Student: An arginine stands out at this site, reaching from a target loop toward both acidic and basic side chains of an 80-residue minibinder. The target is a bacterial 4Fe-4S Mo/W bis-MGD-type domain-containing protein.

Target sequence: MQRDLVCIVCPIGCRMSIEKTDSKDYKVSLNKCKRGEKYAIEEVTNPKRMITTTVRINNGQLRLIPVKTKDAVPKEMIFEIMEYLDDIVVEAPIKLGDIIVENILNTGVDIVATRNMEKER

Starting binder sequence: DHLNILRGEMGFPAKSSREAIKALKRFIRMLKENGISVLDISMVPKRKNYIIDFIVIGRVTNEEKIEIVEEFLWQVLLEN

Co-folded model of the target and the binder:
């Protein structure tokens, strides 16, 4: 129920504590920044992440091509997203920005290439 | 102008935990060199990859922060 967090709004990085009260409310303590409270609540209730990772590629200059999510996805889905991407193999050439996976796992978020990858042969 | 918060995860290949720890240290150094402070960071192994979960802050835009993460990952791939 209680979690320790680092305040990410303040450059000092103050440590904070957050706990859930009896209802849907949260109590944040030890924060030194007003915006730290908002950050803490968002992180415990609906954590989301931008993902940058790799996908296997054939006939490229490298065996892997870097990719990212176009937008943040639920943190709880990271495991499934990574496993899904581990089983995908794409073919060179790929252009920066090309959609590798559309609407990954029904998140509404596309996976796109972050580099060009030329065909080696 | 604003302090901007980026919450992200980066998956990258490494042959060992020793190599992954080296990569993590380089990632943190590269962020600092670009005016980005690390507020929370952790790393776990997953199959053939390591996954870094990070929360970082800085005055550069989050798009610029993501470009730095992309550049770091690219450097890792070029070295493998």
């Amino acid at each position: 129920m209680q979690r320790d967090l680092v305040c990410i709004v303040c450059p000092i990085g103050c440590r904070m504590s957050i706990e859930k009260t009896d209802s849907k409310d949260y109590k944040v303590s030890l924060n030194k920044c007003k915006r730290g409270e908002k950050y803490a609540i968002e992180e415990v209730t609906n954590p989301k992440r931008m993902i940058t990772t790799t996908v296997r590629i054939n006939n490229g200059q490298l065996r892997l091509i870097p990719v990212k999510t176009k937008d943040a996805v639920p943190k709880e889905m990271i495991f499934e997203i990574m496993e899904y991407l581990d089983d995908i193999v794409v073919e060179a050439p790929i252009k920066l920005g090309d959609i590798i996976v559309e609407n990954i796992l029904n998140t509404g978020v596309d996976i796109v290439a972050t580099r060009n990858m030329e065909k080696e042969r | 102008d604003h302090l901007n918060i980026l919450r992200g995860e980066m998956g990258f290949p490494a042959k060992s935990s020793r190599e992954a720890i080296k990569a993590l240290k380089r990632f943190i150094r590269m962020l600092k060199e670009n005016g980005i402070s690390v507020l929370d960071i952790s790393m776990v192994p997953k199959r053939k990859n390591y996954i870094i979960d990070f929360i970082v802050i800085g005055r550069v835009t989050n798009e610029e922060k993501i470009e730095i993460v992309e550049e770091f990952l690219w450097q890792v791939l070029l070295e493998n």

How do they fit together?

Tutor: All the structures and binding outcomes here are computed, not measured. That arginine is the target's Arg49. Beside it, the binder's first strand pairs with a target strand through backbone hydrogen bonds to Met50 and Thr52, while the binder's second helix lies across target Thr52, Thr54 and Pro66.

Student: Does swapping the binder's tryptophan 74 to glutamate cost predicted affinity?

Tutor: Yes, a great deal of predicted affinity is lost against the starting design. Trp74, on the second helix, rests against target Leu62, Pro66, Arg115 and Met117. With glutamate, the binder has no reliable placement. A small charged group probably cannot replace a broad ring on this largely nonpolar patch.

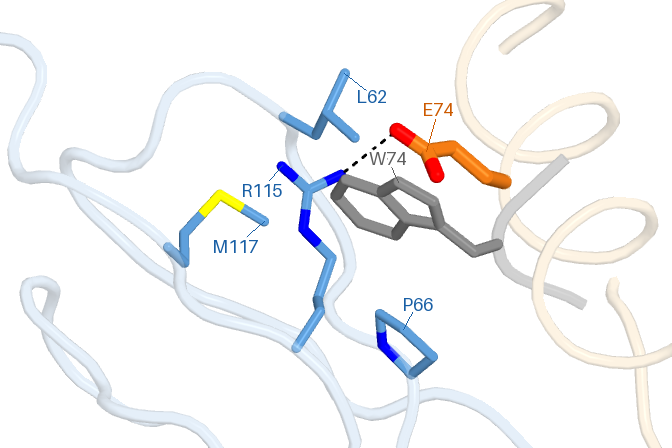
Tryptophan 74 to glutamate, with the old side chain gray, the new one orange, and target Leu62, Pro66, Arg115 and Met117 blue. Here and below, any dashes link polar atoms that lie close in one sampled model; the text follows the consensus of the predictions, so the two can differ.

Student: Is glutamate 9 to arginine expected to improve binding or spoil it?

Tutor: It is predicted to spoil it badly. Binder Glu9, in the first strand, touches target Arg49 and Ile78, and its backbone bonds to Met50 and Thr52. The variant has no trustworthy pose, plausibly because the new positive charge is repelled by target Arg49.

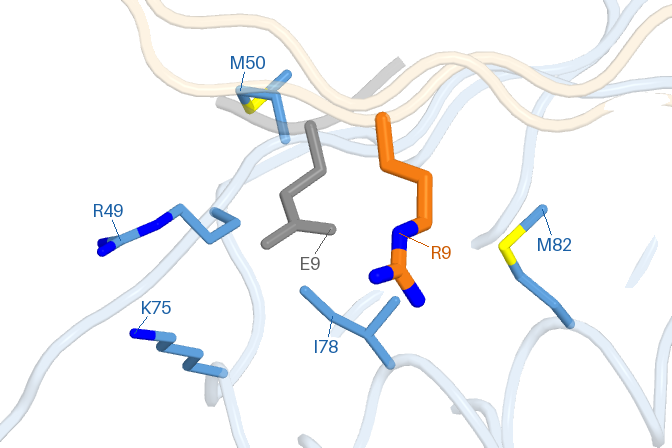
Glutamate 9 to arginine, with target Arg49, Met50, Lys75, Ile78 and Met82.

Student: Rank tryptophan 74 to glutamine against the best design so far. Which is predicted to bind more strongly?

Tutor: The starting design, by a wide predicted margin. Glutamine is uncharged, yet the binder's position again becomes uncertain. That suggests the trouble is losing the ring's contact around target Leu62 and Pro66, whatever the replacement's charge.

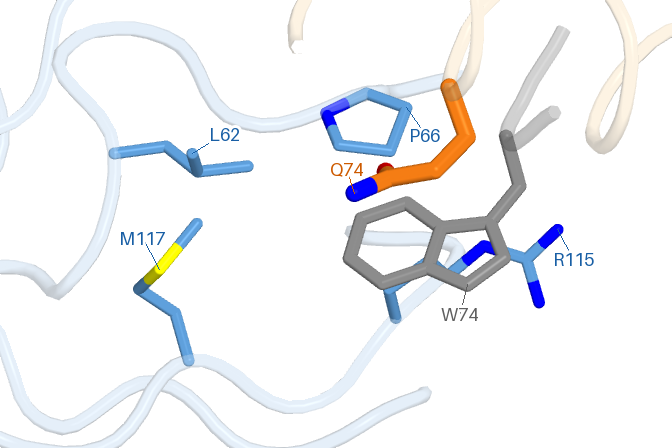
Tryptophan 74 to glutamine, with target Leu62, Pro66, Arg115 and Met117.

Student: How would you describe the combined impact of arginine 7 to proline, phenylalanine 54 to tyrosine and tryptophan 74 to glutamate?

Tutor: Strongly negative in the prediction, with no dependable complex. Binder Arg7, on the first strand, forms a salt bridge with target Glu43 and a backbone hydrogen bond with Met50. Proline lacks the charge and generally suits strands poorly. Binder Phe54, on the third strand, has no steady target contact. Since the swap at 74 is very damaging alone, the other two cannot be judged.

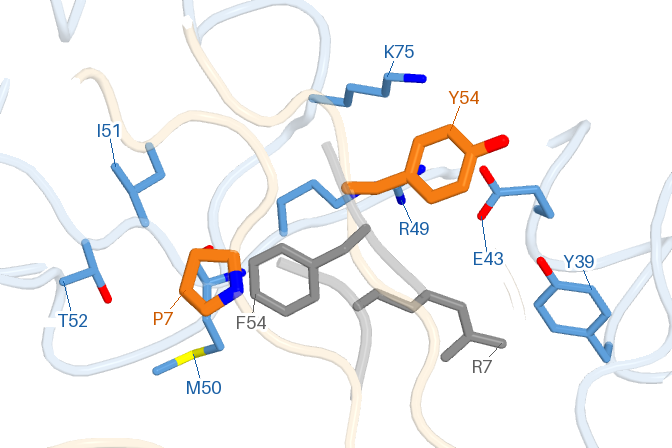
Arginine 7 to proline and phenylalanine 54 to tyrosine, laid onto the earlier design's pose, with target Tyr39, Glu43, Arg49 and Met50.

Student: What verdict would you give glutamate 9 to lysine?

Tutor: Unfavorable; predicted binding falls sharply, and the strand pairing can no longer be modelled with confidence. Lysine behaves like arginine here, supporting the inference that a positive charge is unwelcome beside target Arg49.

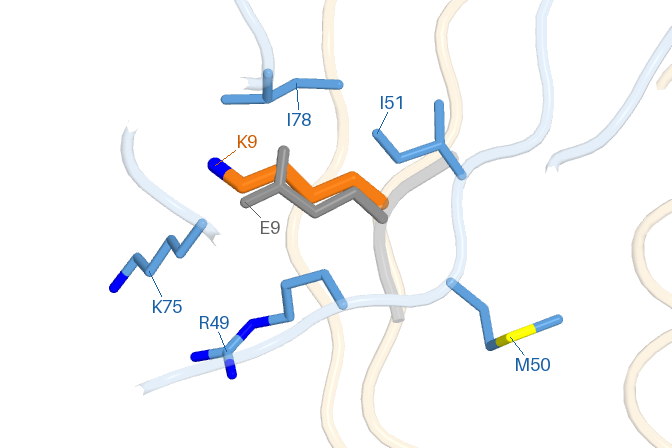
Glutamate 9 to lysine, with target Arg49, Met50, Ile51, Lys75 and Ile78.

Student: How does leucine 39 to asparagine change the computed affinity?

Tutor: It is expected to lower it greatly. Leu39, on the binder's second strand, leans on Ile8 in a target loop. The variant finds no convincing position, perhaps because asparagine is too short and polar to cover that isoleucine.

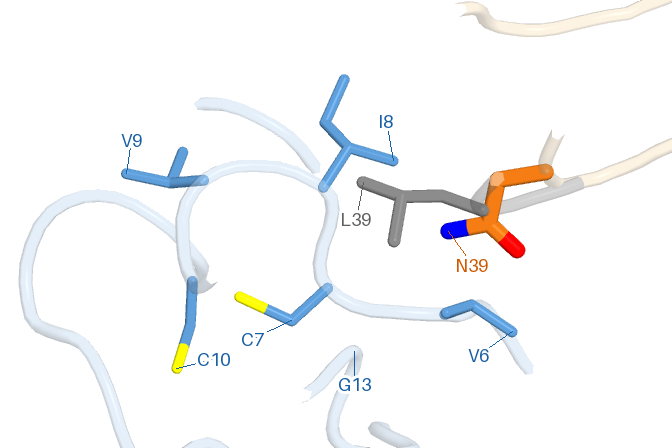
Leucine 39 to asparagine, laid onto the earlier design's pose, with target Cys7, Ile8, Val9 and Cys10.

Student: Is the tryptophan 74 to aspartate variant predicted to lose affinity?

Tutor: Yes, the computed loss is large, and the binding arrangement is unresolved. Aspartate is even shorter than glutamate, and any attraction to target Arg115 apparently cannot make up for the missing ring.

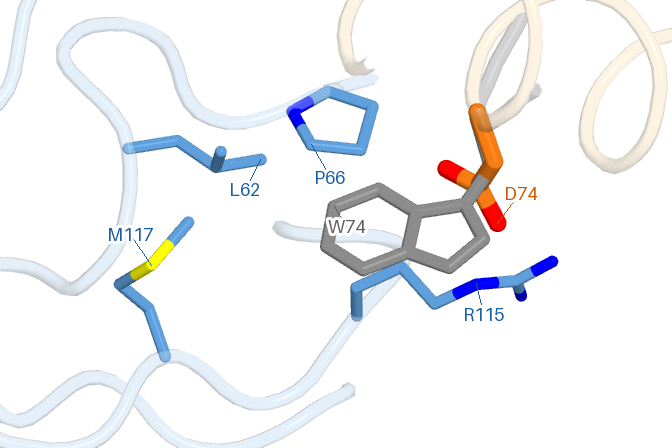
Tryptophan 74 to aspartate, laid onto the earlier design's pose, with target Leu62, Pro66, Arg115 and Met117.

Student: Does isoleucine 57 to alanine tend to help modelled binding or harm it?

Tutor: It is predicted to help greatly, making this the best design so far. Ile57, on the binder's third strand, only grazes target Ile8 and Cys10, and alanine makes no lasting target contact. Elsewhere, binder Arg47 gains a salt bridge with target Asp87. A smaller side chain may let the binder settle differently, though the contacts hardly explain so large a gain. Ala57 is carried forward.

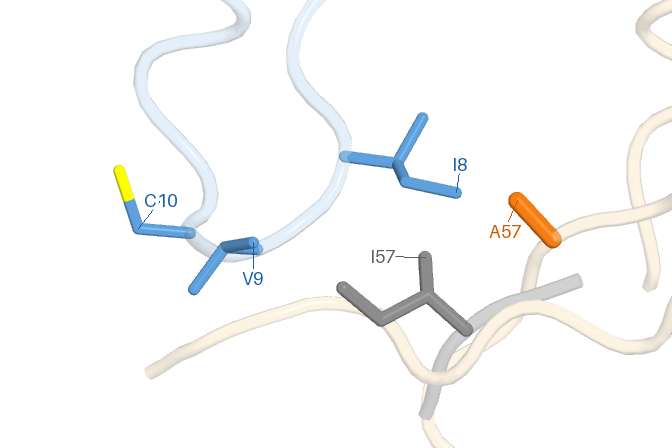
Isoleucine 57 to alanine, with target Ile8, Val9 and Cys10.

Student: Which is expected to bind more strongly, that design or its variant with histidine 2 to asparagine, lysine 48 to glycine and tryptophan 74 to glutamate?

Tutor: The best design so far is predicted to be much stronger. In its loops, His2 touches target Val9 and Pro11, and Lys48 sits near the like charge of target Arg56. Removing that lysine might ease repulsion, but the variant cannot be placed reliably. Losing Trp74 could account for this by itself.

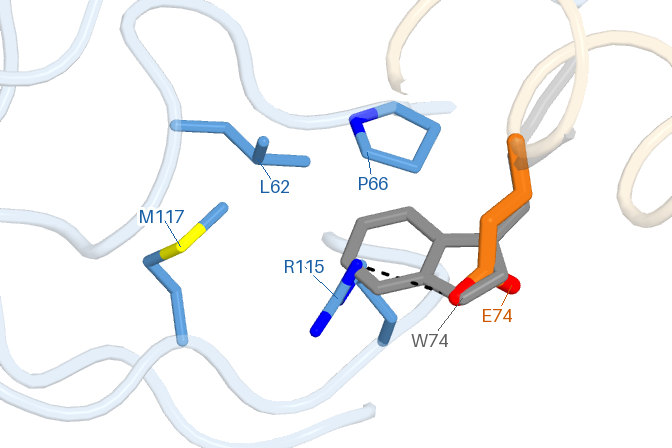
Tryptophan 74 to glutamate, with target Leu62, Pro66, Arg115 and Met117.

Student: What is the impact of isoleucine 5 to lysine, arginine 7 to glutamine and arginine 47 to histidine together?

Tutor: Very negative, according to the prediction, and no clear pose remains. Binder Ile5, on the first strand, lies against target Ile8, while binder Arg7 and Arg47 form salt bridges with target Glu43 and Asp87, respectively. Giving up those charge pairs may matter, but no single swap can be blamed.

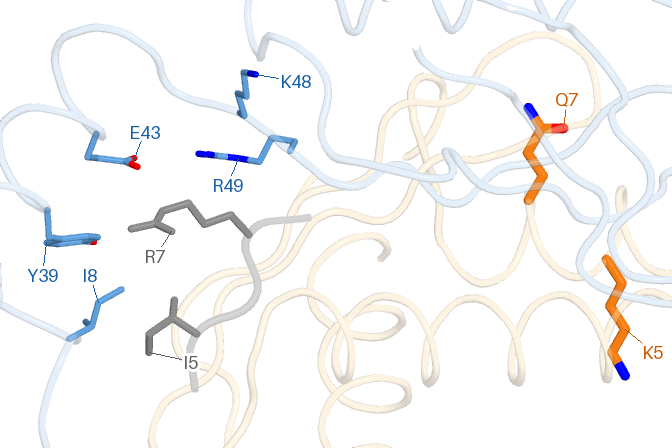
Arginine 7 to glutamine and isoleucine 5 to lysine, laid onto the earlier design's pose, with target Ile8, Tyr39, Glu43 and Arg49.

Student: What is your verdict on tryptophan 74 to phenylalanine?

Tutor: Unfavorable; modelled binding drops steeply, and the binder's placement is again in doubt. Being aromatic seems insufficient. The patch between target Leu62 and Met117 probably needs the size and shape of tryptophan's double ring.

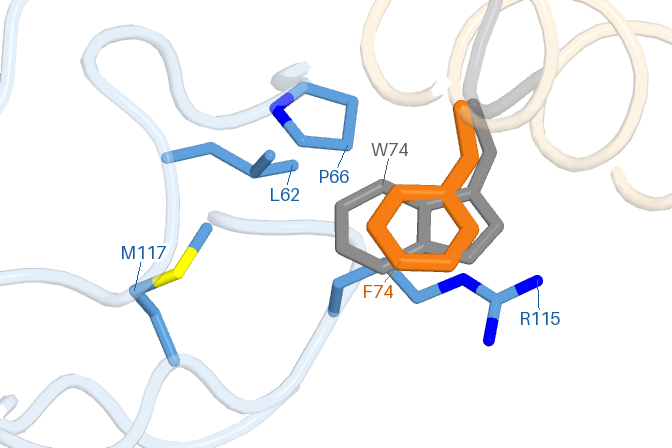
Tryptophan 74 to phenylalanine, with target Leu62, Pro66, Arg115 and Met117.

Student: How does glutamate 9 to valine change the computed affinity?

Tutor: It raises predicted affinity, and the swap joins the best design so far. Valine keeps glutamate's contacts with target Arg49 and Ile78 and the backbone bonds to Met50 and Thr52. Binder Asp53 also now presses against target Arg49. So position 9 needs no negative charge. Valine favors strands and plausibly suits nonpolar Ile78, without the repulsion that lysine or arginine would bring.

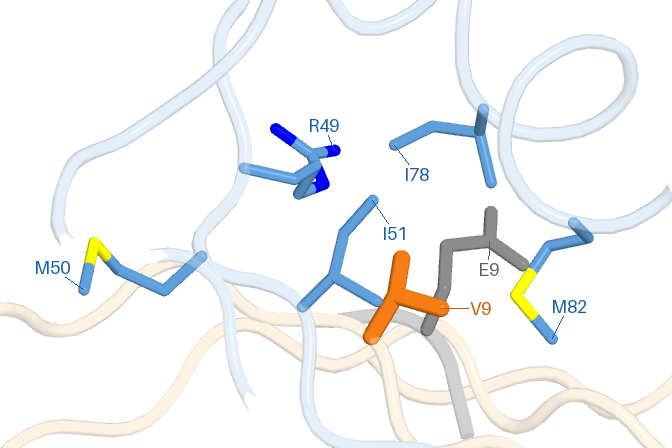
Glutamate 9 to valine, with target Arg49, Met50, Ile51, Ile78 and Met82.

Student: Is the leucine 6 to tyrosine variant expected to lose affinity?

Tutor: No, predicted affinity is preserved. Either side chain reaches target Met50 from the first strand, although with tyrosine, binder Ile66 loses its own contact with that methionine. The ring brings no evident advantage, and Leu6 stays.

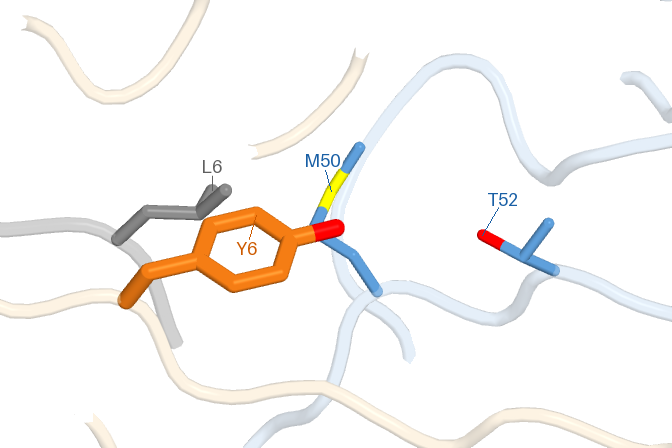
Leucine 6 to tyrosine, with target Met50 and Thr52.

Student: Do lysine 46 to phenylalanine, asparagine 49 to arginine and isoleucine 66 to glutamine together improve modelled binding or spoil it?

Tutor: They improve it in the prediction, and all three enter the best design so far. On the second strand, Phe46 gives up lysine's salt bridge with target Glu83, keeps contact with Phe79 and adds Met82, both natural partners for a nonpolar ring. On the third strand, binder Asn49 has a hydrogen bond to target Asp86. The longer arginine makes a salt bridge there, lies along target Met82, and reaches Thr53 and Thr54 with hydrogen bonds. On the second helix, Gln66 trades isoleucine's contact with target Met50 for a hydrogen bond to Thr52.

Other contacts shift too. Binder Arg47 switches from target Asp87 to Asp86, binder Asp53 gains a salt bridge with target Lys75, and the backbone of binder Gly11 bonds to target Thr53, while binder Leu6 leaves target Met50. No swap appears alone, so the credit belongs to the set.

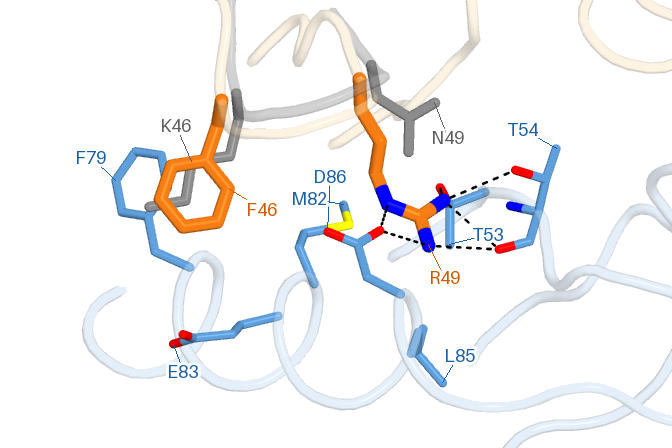
Asparagine 49 to arginine and lysine 46 to phenylalanine, with target Thr53, Thr54, Phe79, Met82, Glu83 and Asp86.

Student: Rank proline 45 to lysine against the best design so far. Which is predicted to be stronger?

Tutor: Neither; their predicted binding looks equivalent. This second-strand position makes no steady target contact with either side chain, which probably explains the indifference. Pro45 is kept.

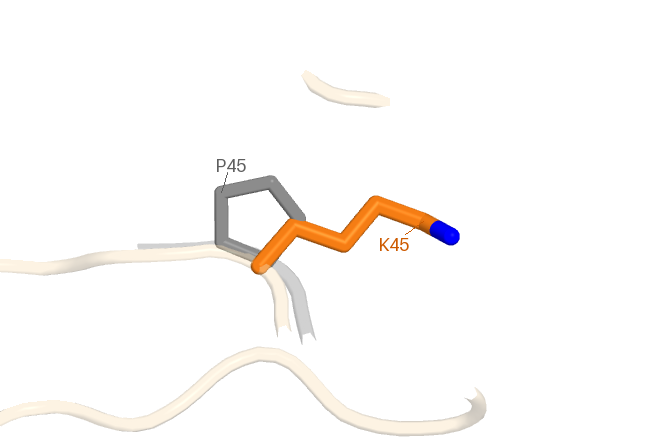
Proline 45 to lysine, with no target residue close enough to be drawn.

Student: How would you describe the impact of leucine 73 to isoleucine?

Tutor: Negligible, as computed. Leu73, on the second helix, nestles against target Thr52, Thr53, Thr54 and Pro66, whereas isoleucine only brushes them. The looser fit seems tolerable with a similarly nonpolar side chain, but Leu73 remains.

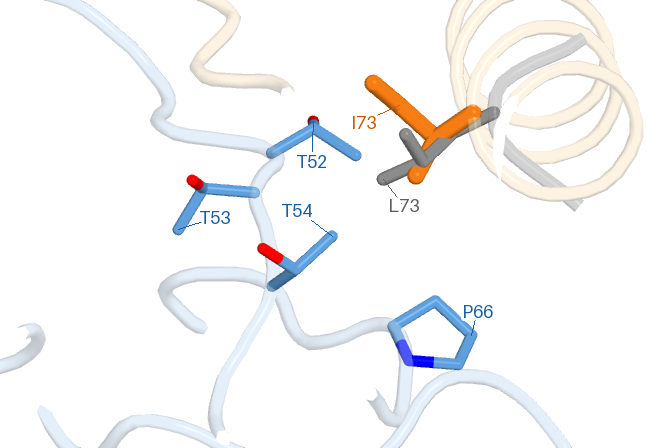
Leucine 73 to isoleucine, with target Thr52, Thr53, Thr54 and Pro66.

Student: What verdict would you give leucine 39 to arginine?

Tutor: Neutral; predicted binding is flat, so Leu39 stays. Arginine still covers target Ile8, and binder Leu3 gains a backbone hydrogen bond with target Val9 and contact with Cys10. Arginine's long hydrocarbon stem may stand in for leucine where asparagine cannot, although the asparagine swap belongs to an earlier design.

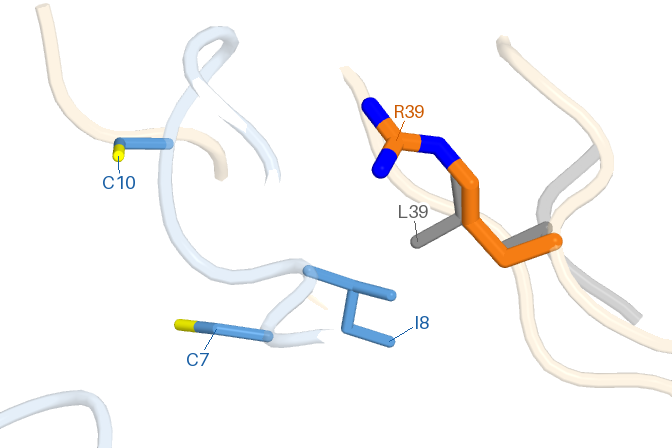
Leucine 39 to arginine, with target Cys7, Ile8 and Cys10.

Student: How does isoleucine 5 to glutamate change the computed affinity?

Tutor: It is expected to leave it about unchanged. Isoleucine's contact with target Ile8 gives way to a glancing touch on Tyr39, and binder His2 loses a hydrogen bond to target Arg35. Those contacts appear dispensable here, and the swap is not kept.

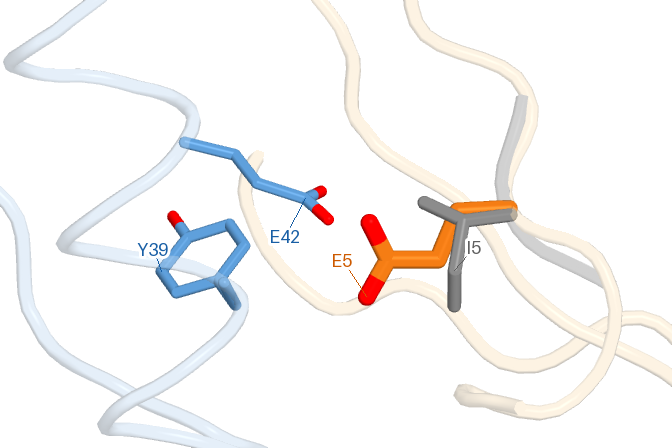
Isoleucine 5 to glutamate, with the old binder laid onto the new pose beside target Tyr39 and Glu42.

Student: Which design is best overall?

Tutor: The one combining isoleucine 57 to alanine, glutamate 9 to valine, lysine 46 to phenylalanine, asparagine 49 to arginine and isoleucine 66 to glutamine. It is predicted to bind far better than the start, with a confidently modelled interface.

Its sequence is: DHLNILRGVMGFPAKSSREAIKALKRFIRMLKENGISVLDISMVPFRKRYIIDFIVAGRVTNEEKQEIVEEFLWQVLLEN

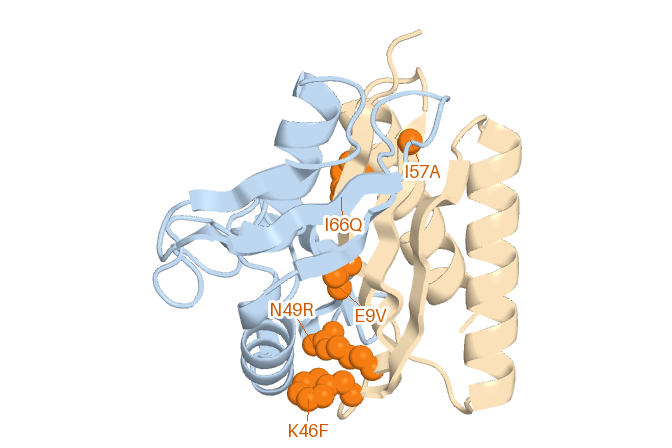
The whole final complex, with the target pale blue, the binder pale orange, and side chains that differ from the start as orange spheres.

Student: What does this target want from a binder?

Tutor: The predictions favor a first strand paired with target Met50 and Thr52, with valine at binder position 9 and Arg7 reaching target Glu43. On the second helix they favor tryptophan at 74, with nonpolar residues at 73 and 77 around target Pro66. Position 57 does better small, and 39 seems to need enough hydrocarbon to cover target Ile8. Binder Phe46, Arg49 and Gln66 are favored as a group, supplying a ring for target Phe79 and Met82, a positive charge for Asp86, and hydrogen bonds for the target strand's threonines. The predictions argue against a positive charge at binder position 9, a short polar residue such as asparagine at 39, and replacing Trp74, even with phenylalanine.